Client: This site on an endolysin mixes greasy side chains, charged groups and a strand whose backbone can take hydrogen bonds. How does a nanobody satisfy such different chemistries at once?

The target sequence is PENLVVYNDGADQRAAEYLADRLACPTINNARKFDYSNVKNVYAVGGNKEQYTSYLTTLIAGSTRYTTMQAVLDYIKNLK

The starting nanobody is QVQLQESGGGLVQAGGSLRLSCAKSGRPFRLYEMGWFRQAPGKEREFVAAINWSSGSTNYADSVKGRFTILRDKGMNTAYLQMNSLEPEDTAVYYCAALVYDGSPHVLNYFWGQGTQVTVSS

The two are predicted to dock like this:
């Protein structure tokens, strides 16, 4: 797949879904085992880079769920 | 775009040393962190070492602690991985990774080198 948005359980699922909708791609919960090696762009929403696959390409995360959501919205706004 | 120029790999005898380097060029986006991952045949890619660009704080995989040292030269936007006491188990393709801010402190992008082969013979 071209794009995949990954999130951890809890508050960041909504932000992840918003980004995935904009990118027209699926989401996946990080707790689920998955082989990311064939995904061109792996976007993580929320948390820290150490929580995610080594195939991660982009992390969008603030210090709270609200700053994370704002960062996602800003990212979406700047996409062409 | 951001580009990573890697060098320093090769063939070495067990107990020997190699030094990898990785230089970031291209767009002048700020570096957050640089480091290395490696992948041996039939194995998953694994973390090796990373250095935070501003603080110089380092992090190492348990399998390489005490043998590998990561260093940075901020002026040259270059990281170095000094690999000492090499063992056959260190044989892998080593990939430089740079984590770079994307205009916002909340958005980080990974950029990857093409990889360099390190082979440790017994």

Consultant: We can compare variants with the parent, meaning the best design so far. Every structure and binding effect here is a computed estimate, untested by experiment. Numbering is sequential along each chain, not by an antibody scheme.

At the start, the binder's CDR3 loop pairs its backbone with target T57, L59 and A61. Binder E33 forms a salt bridge with target K49, and framework residues F37 and R45 rest on target S54 and Y55.

Client: In CDR3, V107 packs against target I60 and Y75. Is the predicted binding worse after V107Y?

Consultant: Yes, much worse. No reliable bound arrangement emerges, so there are no new contacts to read. Tyrosine may be too bulky for the space beside the target's strand and helix.

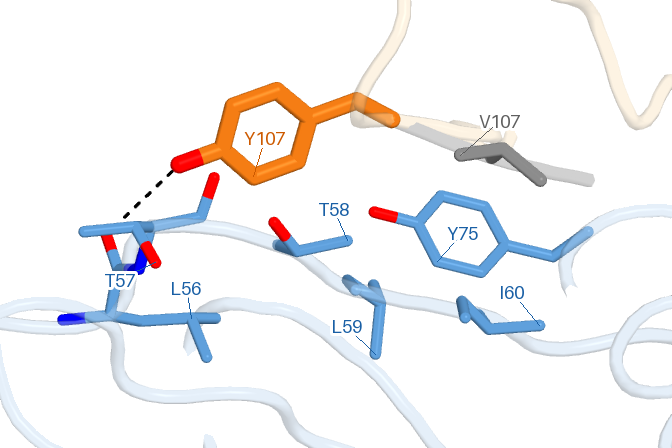
V107Y is shown near target I60 and Y75, with the old side chain gray, the new one orange and target residues blue. Dashes in these pictures mark polar contacts in a single prediction; the text follows the consensus of the predictions, so the two can differ.

Client: In CDR1, Y32 only grazes target K49. True or false: with Y32D, the binder is expected to fall behind the parent.

Consultant: True, and by a long way. The model cannot place the binder with confidence. So light a contact doesn't explain this, though the ring may help shape its own loop.

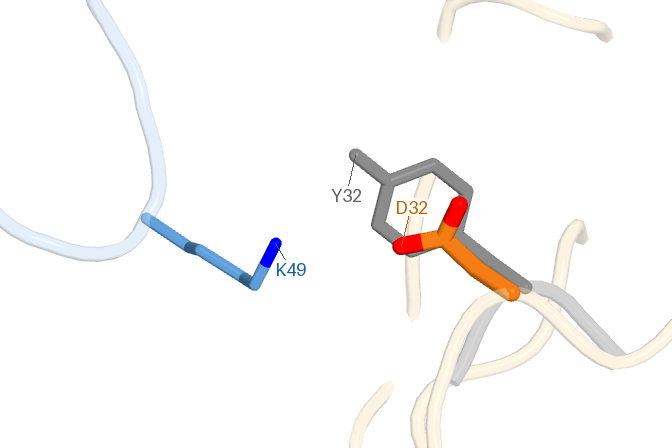
Y32D is shown with target K49.

Client: Binder H106 hydrogen-bonds to the backbone of target A61 and lies against A61, G62 and A71. What happens when H106V accompanies V107Y, at the I60 and Y75 contact?

Consultant: Predicted binding deteriorates sharply, again without a dependable pose. V107Y does that alone, so we learn little about H106V.

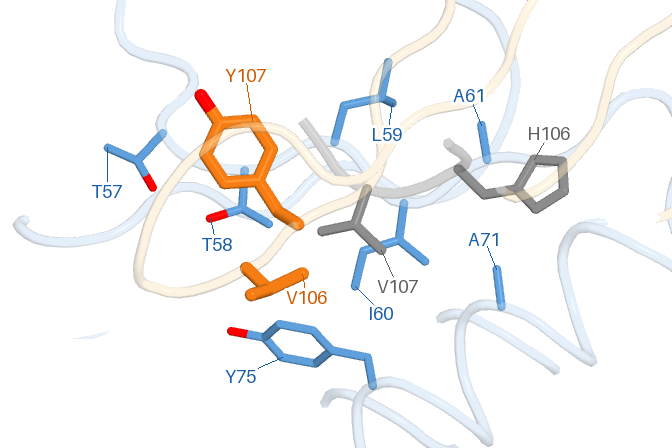
H106V and V107Y are shown near target I60, A61, A71 and Y75.

Client: Binder E33 holds the salt bridge to target K49. Does E33D make a worse binder?

Consultant: No, it is predicted to bind better, and it becomes the parent. The shorter acid keeps the bridge. Binder L108 now touches K49, and binder W112 packs on target Y55 and hydrogen-bonds to the L56 backbone, while F37 leaves target S54. The benefit may come from this resettling around an intact charge pair.

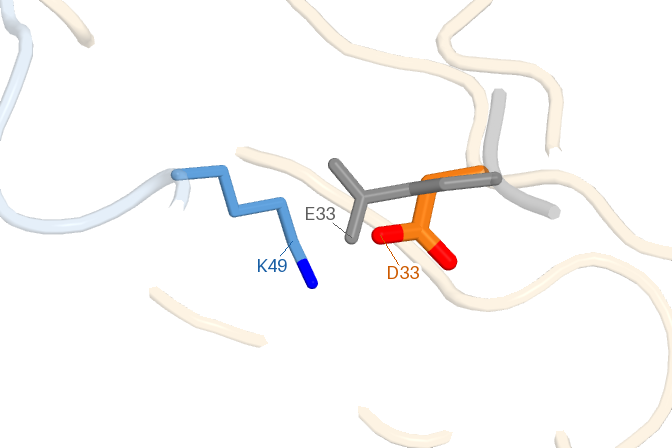
E33D is shown with target K49.

Client: Binder V107 still sits against target I60 and Y75. True or false: V107Y on this parent lowers the expected affinity.

Consultant: True, it is plainly lower. Here the tyrosine does find a place, packing on target I60, A71 and Y75 and hydrogen-bonding to the backbone of the last two. Those additions apparently don't repay the cost of accommodating a ring.

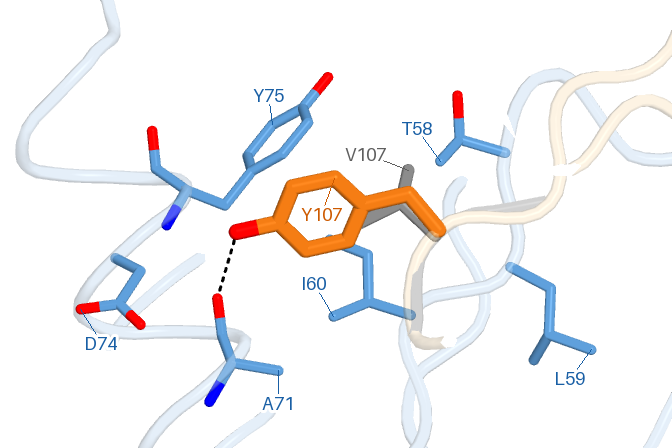
V107Y is shown with target I60, A71, D74 and Y75.

Client: Binder Y110 lies on target L56 and T57 and pairs with the T57 backbone. What happens with Y110R plus V107Y, which replaces the valine against I60 and Y75?

Consultant: Modelled binding falls steeply, and no convincing complex forms. V107Y is already unfavorable on this parent, so the pair cannot tell us how arginine would fare without it.

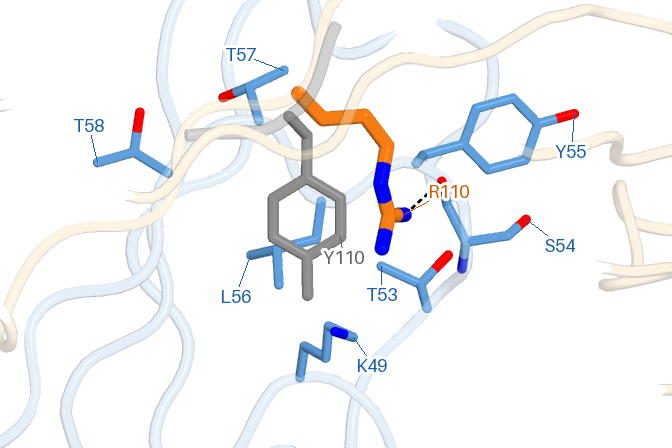
Y110R is shown near target K49, S54, L56 and T57.

Client: Binder D33 now supplies the bridge to target K49. Is the binder worse after D33M?

Consultant: Yes, far worse in the prediction, with no trustworthy pose. Methionine is uncharged, so the likely cause is that the lysine loses its partner.

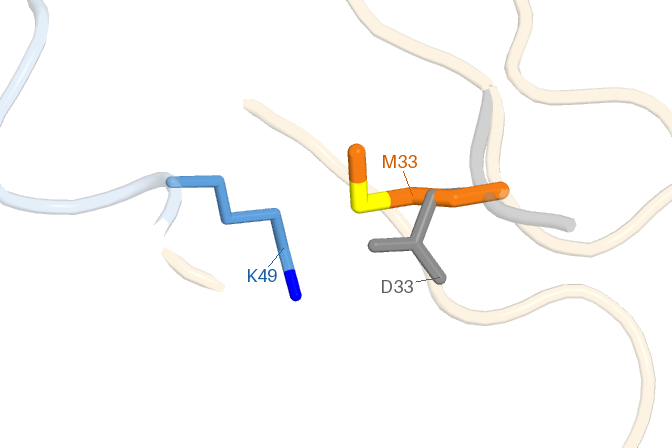
D33M is shown near target K49, with the variant laid onto the parent's pose.

Client: Binder L108 touches target K49 and L59 and pairs with the L59 backbone. True or false: L108Y weakens predicted binding.

Consultant: True. The tyrosine keeps both kinds of contact with L59 but misses K49, and binder W112 stops packing on target Y55. A branched leucine seems to fit between the lysine and the strand better than a flat ring.

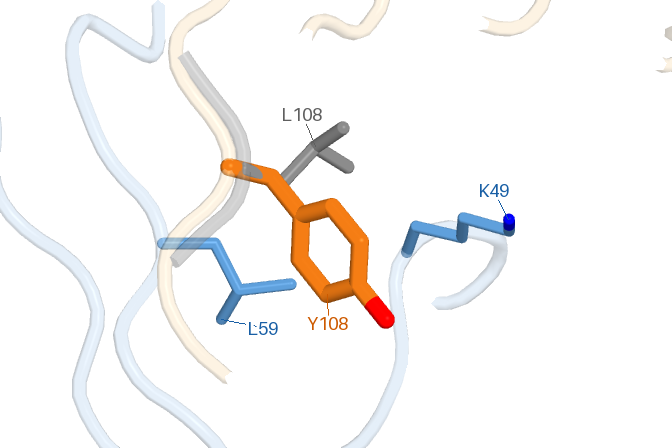
L108Y is shown with target K49 and L59.

Client: Binder H106 meets target A61, G62 and A71, and Y110 meets L56 and T57. What happens with H106V and Y110R together?

Consultant: Predicted binding improves greatly, and this is the new parent. The binder shifts on the target. V106 gives up histidine's extra hydrogen bond but keeps the packing and the backbone pairing with A61. R110 stays paired with T57 and hydrogen-bonds to the backbone of target S54 and L56, whose carbonyls would suit arginine's donor groups.

Elsewhere, binder Y32 packs on target K49 and hydrogen-bonds to E50, and F37 meets target Y55, while W112 loses its hold on Y55 and L56. Neither replacement appears alone, so they share the credit. Their earlier poor showings both include V107Y.

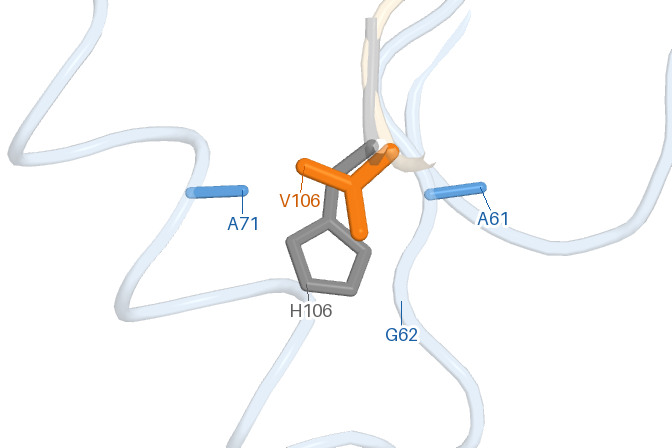
H106V is shown with target A61, G62 and A71.

Client: In this pose, binder D33 still bridges to target K49. Does going back with D33E make it worse?

Consultant: No, the prediction is better, and the variant becomes the parent. The bridge remains, although binder R45 leaves target Y55. The contacts don't explain the gain. Perhaps the shifted pose suits a longer reach, which would make the best length of acid depend on its surroundings.

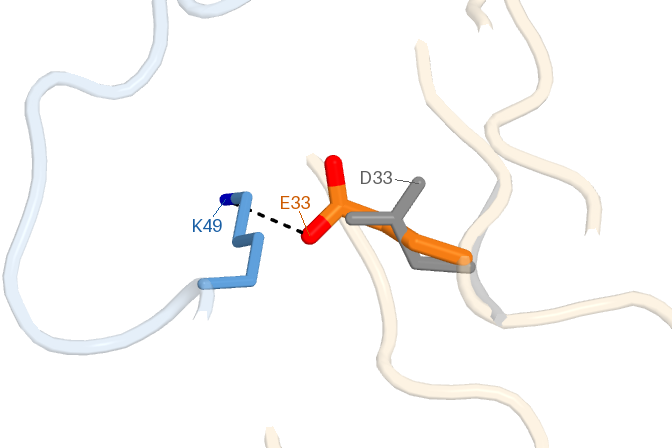
D33E is shown with target K49.

Client: Binder L99 rests on target K49, and V107 now touches just Y75. True or false: L99I with V107F costs predicted affinity.

Consultant: True, a great deal. The binder moves, putting I99 against target G62 and S63, and F107 against K49 and T58. Both have left their former partners. That fits the trouble with rings at 107, but the isoleucine could also be responsible.

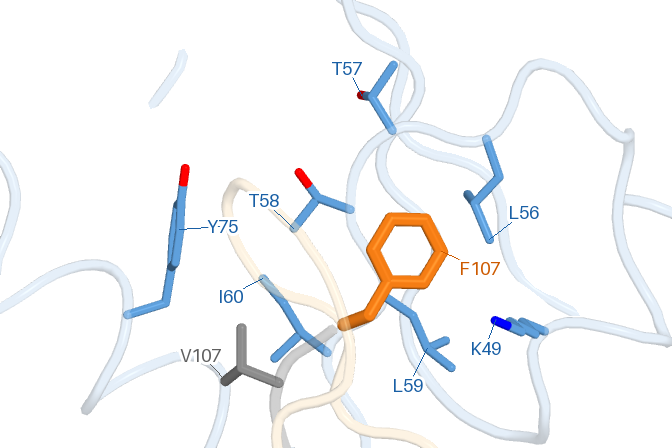
V107F is shown near target K49, T58, I60 and Y75.

Client: Binder Y32 touches target K49 and hydrogen-bonds to E50, while N59 in CDR2 hydrogen-bonds to target S54. What happens with Y32L and N59Y?

Consultant: Expected binding drops heavily. L32 still packs on K49 but has no hydroxyl for E50. Y59 loses the S54 bond and merely brushes E50. Losing these polar links probably matters, though I can't divide the blame.

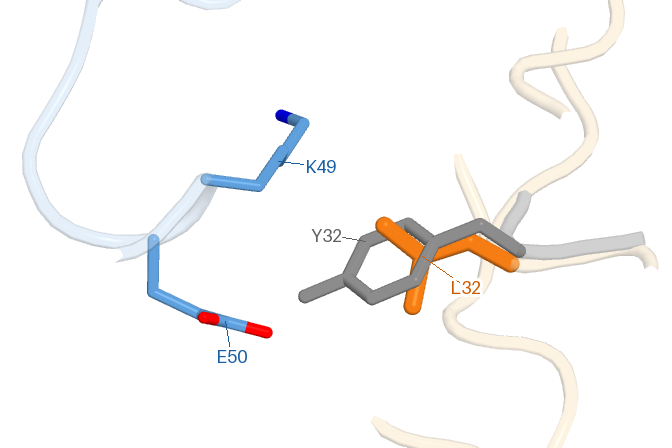
Y32L is shown with target K49 and E50.

Client: Binder V106 covers target A61, G62 and A71, and L108 covers K49 and L59. Is the binder worse after V106Y with L108G?

Consultant: Yes, it is predicted to be much worse. Both positions keep their backbone pairing, Y106 additionally reaches target T67, and V107 regains I60. But glycine has no side chain to lay on K49 or L59, and it may loosen the loop. That is a plausible cause, although the tyrosine's effect isn't separated.

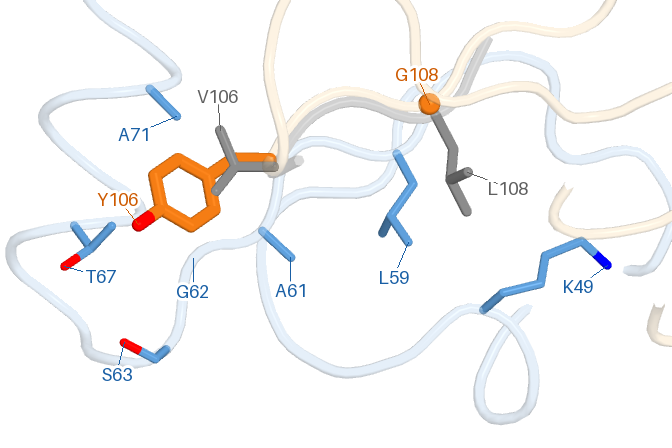
V106Y and L108G are shown near target K49, L59, A61, T67 and A71.

Client: Take that leucine against target K49 and L59 by itself. True or false: L108Y leaves this parent with poorer modelled binding.

Consultant: True, far poorer. As before, tyrosine holds on to L59 and loses K49. With no other replacement involved, this strengthens the inference that leucine's contact with the lysine is valuable.

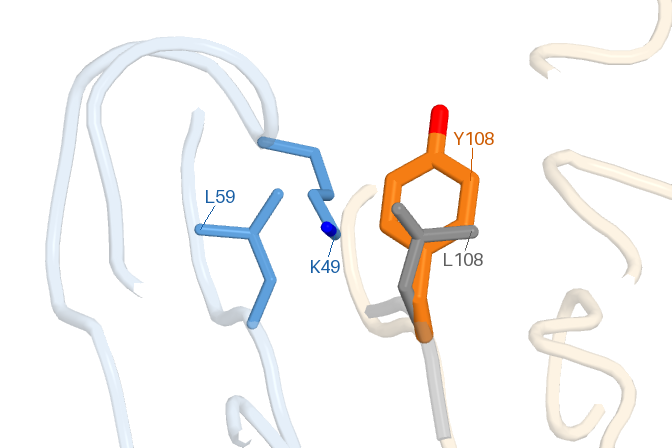
L108Y is shown beside target K49 and L59.

Client: Binder E33 pairs its charge with target K49. What happens with E33W?

Consultant: Predicted binding deteriorates severely. The bridge is gone, the pose changes, and tryptophan only skims target Y55 and L56. Binder R110 gains a hydrogen bond to target N41, but Y32, F37 and E44 lose target E50, Y55 and N38, respectively. As with methionine, a neutral side chain seems unable to stand in for the acid.

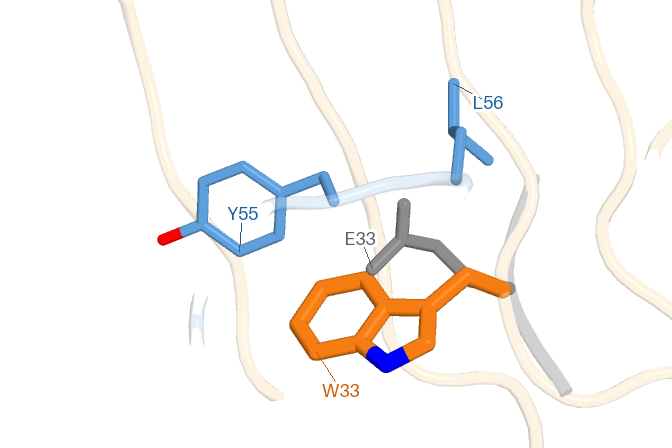
E33W is shown near target Y55 and L56, with the parent laid onto the variant's pose.

Client: Binder L99 packs on that same target K49. Is the binder worse after L99E?

Consultant: Yes, much worse by the prediction. E99 does form a salt bridge while still packing on K49, and V107 picks up target I60. Yet the pose shifts, and the binder again loses its contacts with target E50, Y55 and N38. A second acid may compete with E33 and pull the binder out of position.

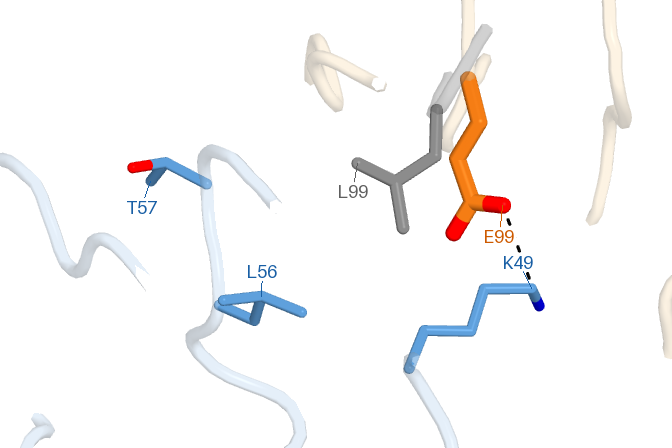
L99E is shown with target K49, L56 and T57.

Client: Which design comes out best overall?

Consultant: The one with H106V and Y110R, and glutamate restored at 33. It is predicted to bind far better than the start, with a confidently modelled interface.

Its sequence is QVQLQESGGGLVQAGGSLRLSCAKSGRPFRLYEMGWFRQAPGKEREFVAAINWSSGSTNYADSVKGRFTILRDKGMNTAYLQMNSLEPEDTAVYYCAALVYDGSPVVLNRFWGQGTQVTVSS

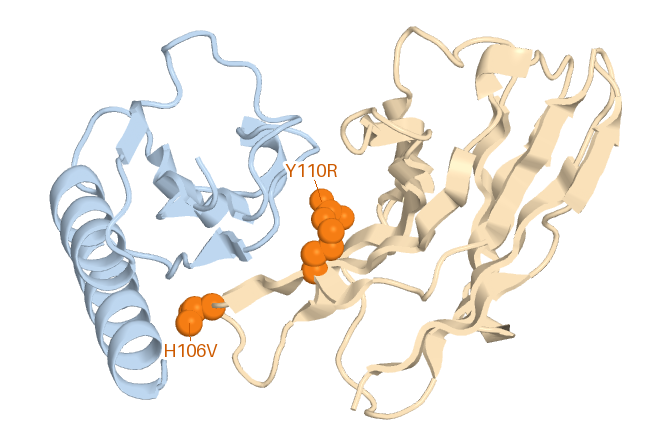
The whole complex is shown with the target pale blue, the binder pale orange and side chains that differ from the start as orange spheres.

Client: So what does this target want from a binder?

Consultant: The predictions favor a CDR3 that pairs its backbone with target T57, L59 and A61, with N109 hydrogen-bonding to T58. Along that stretch they favor compact valine at 107 against target Y75, leucine at 108, and the combination of valine at 106 with arginine at 110. The arginine bonds to target backbone despite lying near the like charge of K49.

Around target K49, they favor one acid at binder position 33, its length matched to the pose, with L99, L108 and Y32 packed against the lysine. At the edges, binder Y32 and N52 hydrogen-bond to target E50, and N59 to S54, while framework F37 and F47 cover Y55 and E44 touches N38.

They argue against aromatic rings at 107 or 108, neutral side chains at 33, giving up the tyrosine at 32, and another acid at 99. A new contact counts for little if the binder must abandon a good fit to make it.